User: A cysteine sits in a helix at this site on a septum formation family protein from Curtobacterium. How does the starting nanobody meet it?

Target: MGYNIQAPAQPLQFATTQAAPGEHAWNELAGGECLSPYTDAWAQTYTVVACSTAHAAQLTARIQVEAGAWPGPEDLAAQASQVCQTSQAIDTSAAASYGDVQVQGSYAPDQETWDRGNTFISCFATRSSGQPLTGSLAPDGD

Starting nanobody: EVQLVESGGGLVQAGGSLRLSCVASGIDVEYHWLAWYRQPPGNERDWVATIDPDGTYYADSVKGRFTVSRDNAKNTLYLQMNSLEPEDTATYYCWDSWFNIWGQGTLVTVSS

This is the structural model for those sequences.
Amino acid sequence: MGYNIQAPAQPLQFATTQAAPGEHAWNELAGGECLSPYTDAWAQTYTVVACSTAHAAQLTARIQVEAGAWPGPEDLAAQASQVCQTSQAIDTSAAASYGDVQVQGSYAPDQETWDRGNTFISCFATRSSGQPLTGSLAPDGD
Amino acid sequence: EVQLVESGGGLVQAGGSLRLSCVASGIDVEYHWLAWYRQPPGNERDWVATIDPDGTYYADSVKGRFTVSRDNAKNTLYLQMNSLEPEDTATYYCWDSWFNIWGQGTLVTVSS
């Protein structure tokens, strides 16, 4: 009876539709959700609010990484910086009107999280001044 | 360590032209959301122009007169300023959105 075989980690379930207002786990956000309060792109939970109200941040896009092996954290950081700053991930002209929108990204930080199904880059927009956003910065093409 | 260093500011007559440069290190300008801002004397910092991998965007006050561009081989962002007016007098800053990093600024003075 000496074997301690650890079961494979269960896959995470990723939302396919935007979460309703209220508190949600990070994997329950599909892209487009407006958030208040907001700490950073790596939080375990987020509070979703209507985008028509003042909010601290938005998950502007959730971008599928190319299928394959886990690229590693340095590669994913580079991919996040490259994709989250484009019109694929954010309405850049609307964001520019604020003057201080800061784009942030998160991704699978380790092999286990990747294997559980976090093969996404999540792109967030917030304001570096701490002033609120109103309306949506999600890319058109919904 | 990310750094942005602006240059090319100076004194110019109204109607003249000037090109500002922002040399980047620690980032690859090809893939970053980079912007020019300006701070007129005694005023708040105002957005001027943005370049990202997909396009360029301009404040209404500079459209048709200013052009933002980049040279990926030199890792440098440019602001070409034409038809300058005294109200364009400001310190011009380069900004990287991803890291929220500012350059030190370069002063442009437009005399009438």
């Amino acid at each position: 009876m000496g074997y301690n075989i650890q079961a494979p980690a269960q896959p995470l379930q990723f939302a396919t539709t935007q979460a309703a207002p209220g508190e949600h786990a990070w994997n329950e956000l599909a892209g487009g959700e407006c958030l208040s309060p907001y700490t950073d792109a790596w939080a375990q939970t987020y509070t979703v609010v209507a985008c028509s109200t003042a909010h601290a941040a938005q998950l502007t896009a959730r971008i599928q990484v190319e299928a394959g092996a886990w690229p590693g954290p340095e590669d994913l950081a580079a991919q996040a910086s490259q994709v989250c700053q484009t019109s694929q991930a954010i309405d850049t002209s609307a964001a520019a009107s604020y003057g201080d929108v800061q784009v942030q990204g998160s991704y699978a930080p380790d092999q286990e999280t990747w294997d559980r199904g976090n093969t996404f880059i999540s792109c967030f927009a917030t304001r570096s001044s701490g002033q609120p956003l109103t309306g949506s910065l999600a890319p058109d093409g919904d | 360590e990310v750094q942005l260093v602006e240059s090319g500011g100076g004194l110019v007559q109204a109607g003249g032209s000037l090109r500002l440069s922002c040399v980047a290190s620690g980032i690859d300008v090809e893939y970053h959301w980079l912007a020019w801002y300006r701070q007129p004397p005694g005023n708040e910092r105002d957005w001027v122009a943005t370049i990202d991998p997909d396009g360029t965007y301009y404040a209404d006050s500079v459209k048709g007169r200013f052009t933002v561009s980049r040279d990926n081989a030199k890792n440098t962002l440019y602001l070409q300023m034409n038809s300058l007016e005294p109200e364009d007098t400001a310190t011009y800053y380069c900004w990287d959105s991803w890291f929220n990093i500012w350059g030190q600024g370069t002063l442009v003075t437009v005399s009438s």

Advisor: Binder Trp98, in CDR3, lies against that cysteine, target Cys84. Nearby, binder Trp33 rests on target residues including Ile90 and Val103, and binder Ser97 hydrogen-bonds to the backbone of a target strand. All structures and outcomes here are model predictions, plausible but untested by experiment. Numbering runs sequentially along each chain, without an antibody scheme.

User: What happens when binder Tyr31 changes to Lys?

Advisor: Tyr31 to Lys ranks about the same, so the starting design stays. Either side chain at this CDR1 position lies against target Gln82. Binder His32 gains a hydrogen bond to target Ser81, with no evident benefit.

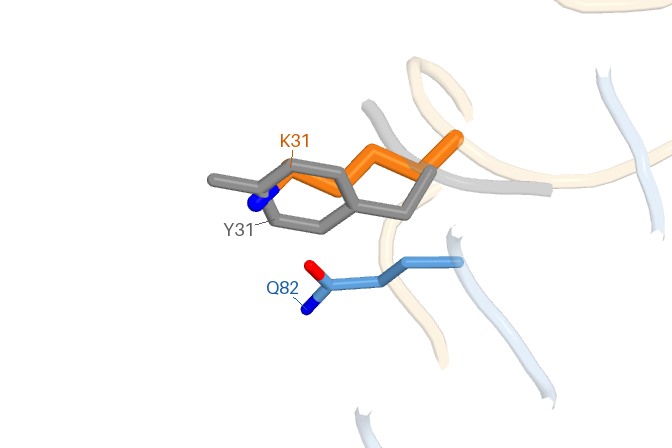
Binder Tyr31 to Lys beside target Gln82, with the old side chain gray, the new one orange and the target blue. Throughout, dashed lines are the polar contacts of just the one model drawn; the text follows the consensus of the predictions, so the two can differ.

User: And Asp54 to Leu, in the binder's CDR2?

Advisor: With Asp54 to Leu, the design ranks worse. Aspartate touches target Thr86 and Ser87, hydrogen-bonding to the serine's side chain and backbone. Leucine touches target Thr86 and Gln88, but its hydrocarbon side chain cannot make those bonds. That loss may outweigh a new hydrogen bond between binder His32 and target Gln85.

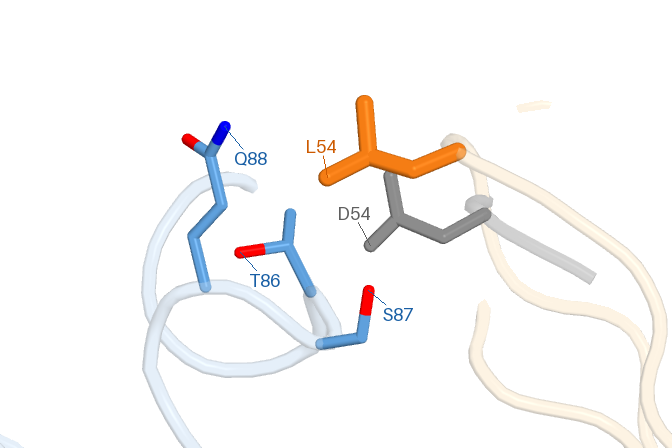
Binder Asp54 to Leu, with target Thr86, Ser87 and Gln88.

User: What about Asp54 to Ile?

Advisor: Asp54 to Ile also ranks worse. The variant cannot be placed reliably, so its contacts are unknown, though isoleucine likewise has no polar group to offer target Ser87.

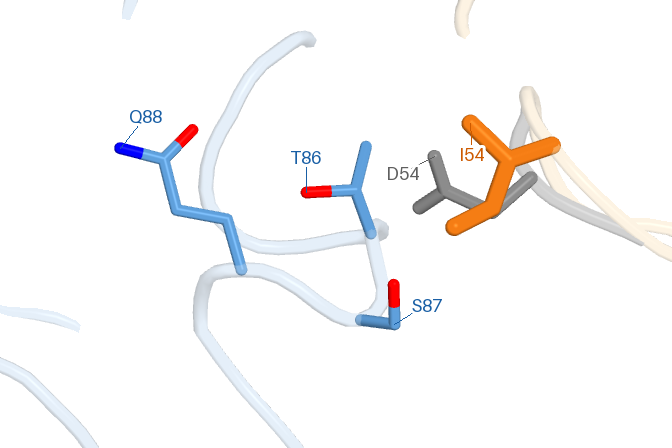
Binder Asp54 to Ile, overlaid on the earlier design's pose, with target Thr86, Ser87 and Gln88.

User: How does binder Trp98 to Thr fare?

Advisor: Trp98 to Thr ranks far worse. Tryptophan's broad ring spans target Ala80, Ser81, Cys84 and Gln85 in the helix and Val103 and Gln104 in the strand. Threonine is probably too small to bridge them, although the variant's position is too uncertain to show this.

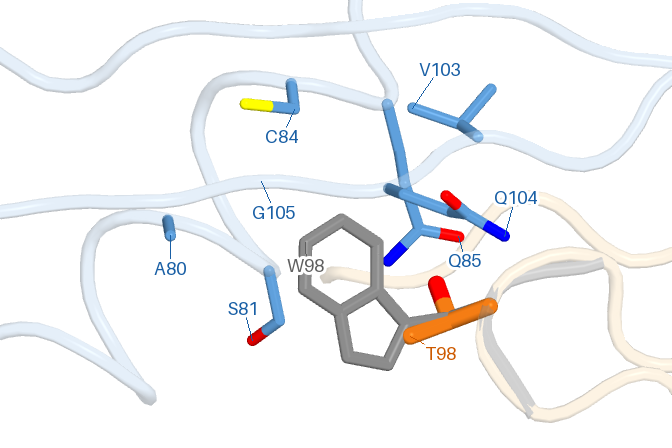
Binder Trp98 to Thr, overlaid on the earlier pose, with target residues including Cys84, Gln85 and Val103.

User: And Trp98 to Leu?

Advisor: Trp98 to Leu ranks far worse too, again without a dependable placement. Leucine is hydrophobic, so that property alone seems insufficient. This patch probably suits a large, flat ring, and the binder keeps Trp98.

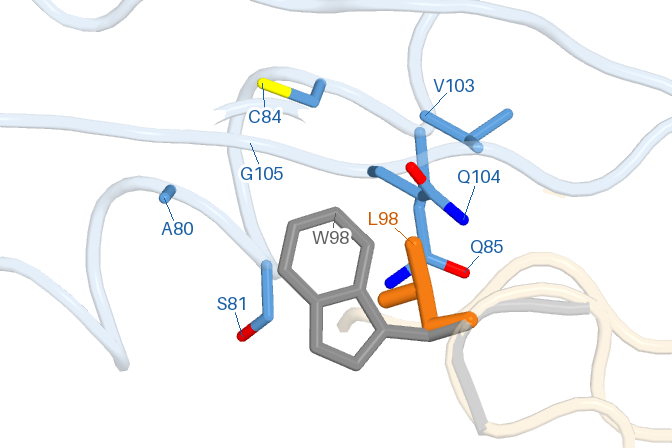
Binder Trp98 to Leu, overlaid on the earlier pose, with target residues including Ala80, Cys84 and Gln104.

User: What does His32 to Asn do in CDR1?

Advisor: His32 to Asn leaves the ranking essentially unchanged and is not kept. Both side chains only graze target Ser81 and Gln85, which suggests that little is at stake in this polar swap.

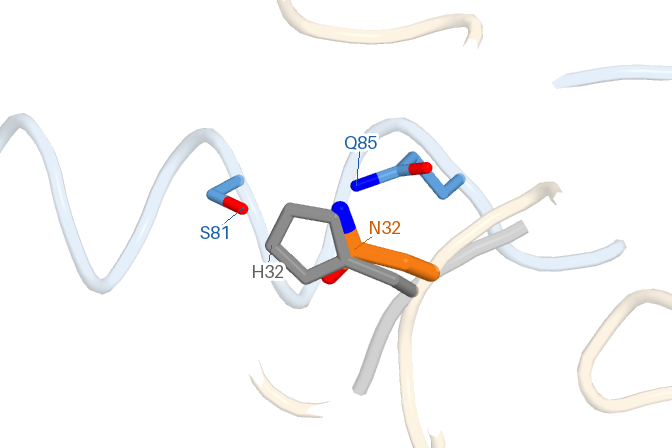
Binder His32 to Asn, with target Ser81 and Gln85.

User: What about Tyr57 to Thr in CDR2?

Advisor: Tyr57 to Thr ranks about level with the starting design, which remains the best design so far. Tyrosine hydrogen-bonds to target Thr92 and lies against it and Ser93, whereas threonine touches Ala96 on the same target helix. The new contact may offset the old ones, or those may contribute little.

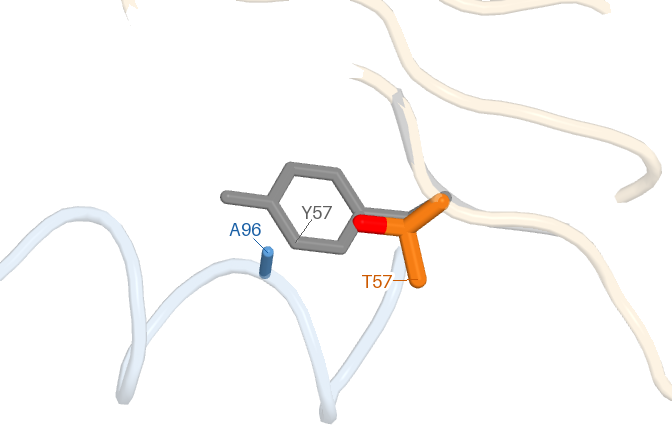
Binder Tyr57 to Thr beside target Ala96, with the old binder overlaid on the new pose.

User: And Phe99 to Tyr in CDR3?

Advisor: Phe99 to Tyr ranks better, and the following steps carry it forward. The change adds a hydroxyl, making the ring more polar, but either residue only brushes target Gln102. The contacts do not explain the gain.

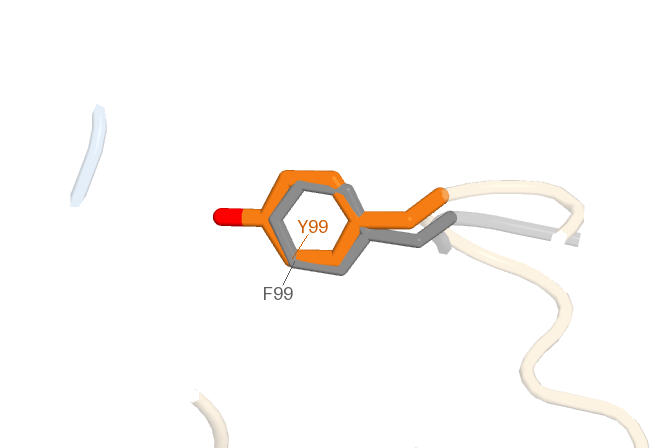
Binder Phe99 to Tyr, with no target residue near enough to draw.

User: With binder Tyr99 in place, what does Tyr31 to Lys do?

Advisor: This time Tyr31 to Lys ranks worse than the best design so far. Both residues still lie against target Gln82, so the contacts give no clear reason. A change that looks neutral in one sequence need not be neutral in a close relative.

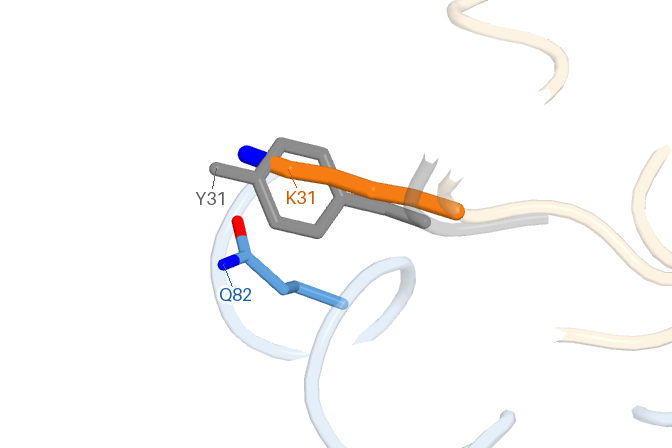
Binder Tyr31 to Lys, with target Gln82.

User: How about binder Asp54 to Gln?

Advisor: The design ranks worse with Asp54 to Gln. Glutamine touches target Ser87 and Thr92 but lacks aspartate's hydrogen bond to the Ser87 backbone. Binder Pro53 also loses contact with target Thr86, and binder Tyr57 loses its hydrogen bond to target Thr92. Polarity alone appears insufficient, and the longer side chain may shift how CDR2 sits.

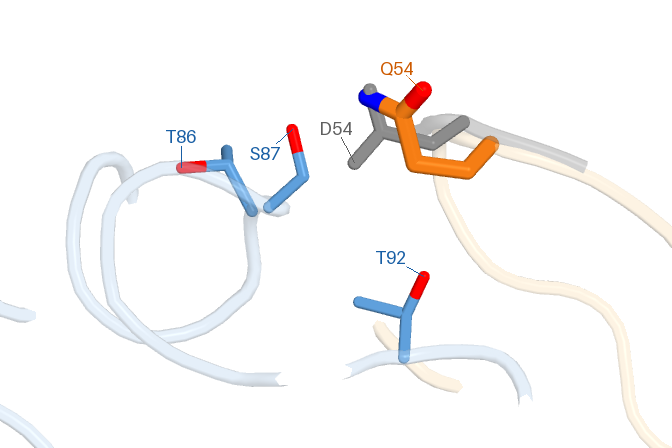
Binder Asp54 to Gln, with target Thr86, Ser87 and Thr92.

User: What comes of binder Tyr57 to Lys?

Advisor: Tyr57 to Lys ranks worse. Lysine keeps the contacts tyrosine now makes with target Thr92, Ser93 and Ala96, including the hydrogen bond to Thr92. Elsewhere, binder Trp95 gains contact with target Val101, while binder Tyr37 loses contact with target Asp100. Since threonine is tolerated in an earlier step, lysine's charge or flexibility is a likelier cause than the missing ring.

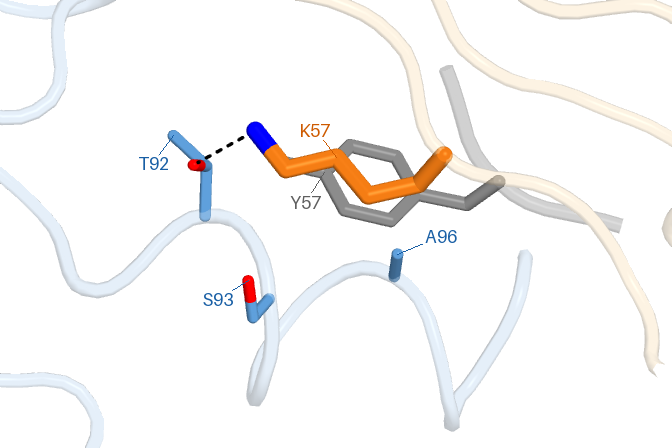
Binder Tyr57 to Lys, with target Thr92, Ser93 and Ala96.

User: And Pro53 to Leu in CDR2?

Advisor: Pro53 to Leu ranks worse, so proline stays. Both residues touch target Thr86. Binder Trp95 picks up target Val101, but binder Trp33 loses contact with target Thr92. Proline restricts the backbone, and may hold the loop in a shape that helps its neighbors fit.

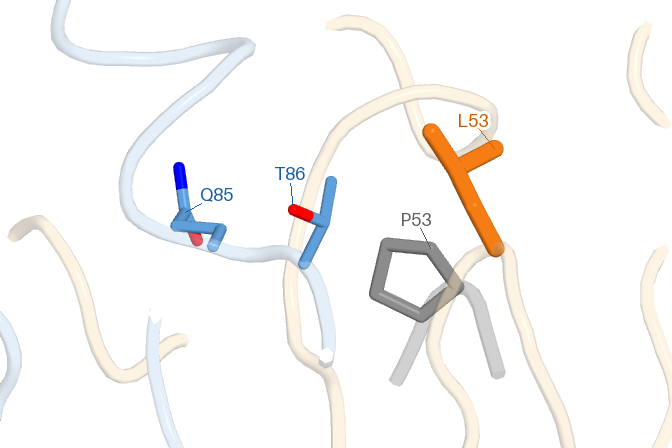
Binder Pro53 to Leu, with target Gln85 and Thr86.

User: What about Asp52 to Gln in the same loop?

Advisor: Asp52 to Gln ranks better and joins Tyr99 in the best design so far. Aspartate simply rests against target Thr92, whereas glutamine, longer and able to donate hydrogen bonds, bonds to its backbone. Binder Trp33 gains a hydrogen bond to the backbone of target Gln85 and contact with target Val101, and the backbone of binder Trp98 bonds to target Gln102.

In exchange, binder Tyr37 and Pro53 lose contact with target Asp100 and Thr86, respectively, and binder Asp54 loses its bond to the backbone of target Ser87. The benefit may come from this wider resettling as well as from glutamine's own bond.

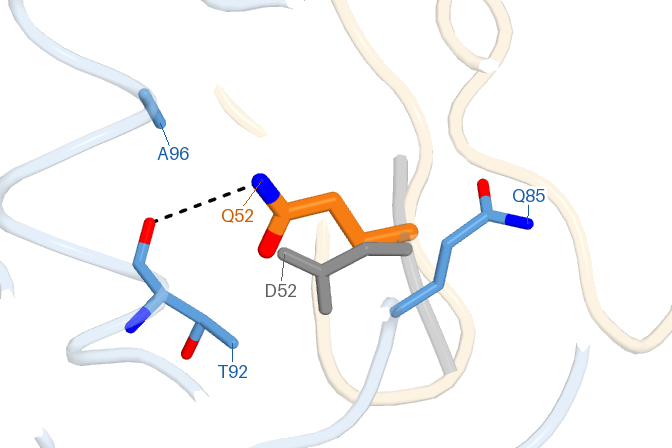
Binder Asp52 to Gln, with target Gln85, Thr92 and Ala96.

User: How does binder Tyr31 to Phe compare?

Advisor: Tyr31 to Phe makes little difference to the ranking, and tyrosine stays. Either ring lies against target Gln82, so the hydroxyl seems dispensable.

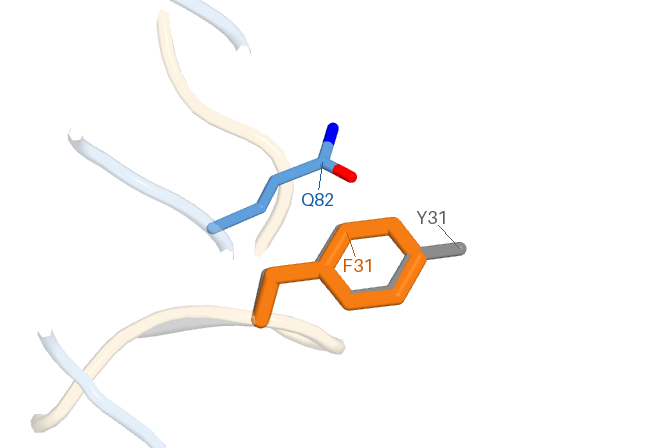
Binder Tyr31 to Phe, with target Gln82.

User: And binder Asp54 to Gly?

Advisor: Asp54 to Gly ranks far worse. Aspartate by now only skims target Ser87 and Thr92, and glycine makes no consistent contact. Over in CDR3, the backbones of binder Ser97 and Trp98 lose their hydrogen bonds to target Gln102. The local contacts hardly explain so large a drop. Aspartate may matter for loop shape or charge, beyond its earlier bonds to target Ser87, and flexible glycine may loosen the loop further.

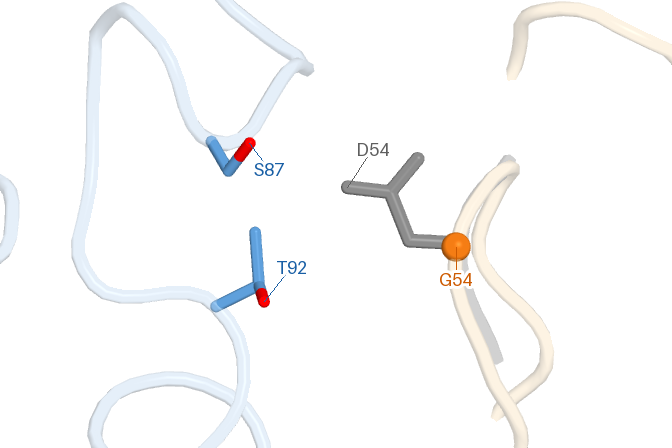
Binder Asp54 to Gly, with target Ser87 and Thr92.

User: Which design is best overall, and what does this target want from a binder?

Advisor: The best design combines Phe99 to Tyr and Asp52 to Gln. It ranks far better than the start, and its interface is predicted with moderate confidence.

Final nanobody: EVQLVESGGGLVQAGGSLRLSCVASGIDVEYHWLAWYRQPPGNERDWVATIQPDGTYYADSVKGRFTVSRDNAKNTLYLQMNSLEPEDTATYYCWDSWYNIWGQGTLVTVSS

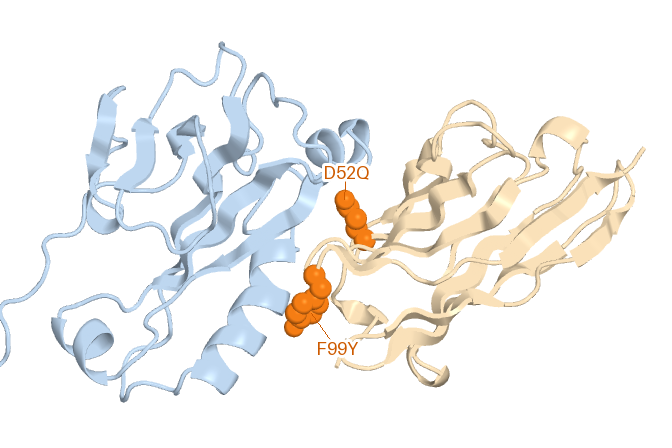
The whole final complex, with the target pale blue, the binder pale orange and the side chains that differ from the start as orange spheres.

The predictions favor tryptophan at binder position 98, bridging the target's Cys84 helix and the neighboring strand. Binder Trp33 covers the patch around target Ile90, Val101 and Val103, while binder Ser97 and framework Tyr37 hydrogen-bond to the target backbone. No step changes those three, so their importance is inferred from contacts alone.

In CDR2, the predictions favor Gln52 reaching the backbone of target Thr92, followed by the binder's rigid Pro53 and short, acidic Asp54. They prefer tyrosine to phenylalanine at binder position 99, for unclear reasons. In the sequences where they are tried, phenylalanine is tolerated at binder position 31, asparagine at 32 and threonine at 57.

They disfavor shrinking binder Trp98 to Thr or Leu, replacing Asp54 with Leu, Ile, Gln or especially Gly, and changing Pro53 to Leu. Lysine is also disfavored at binder position 57, and at 31 once Tyr99 is present.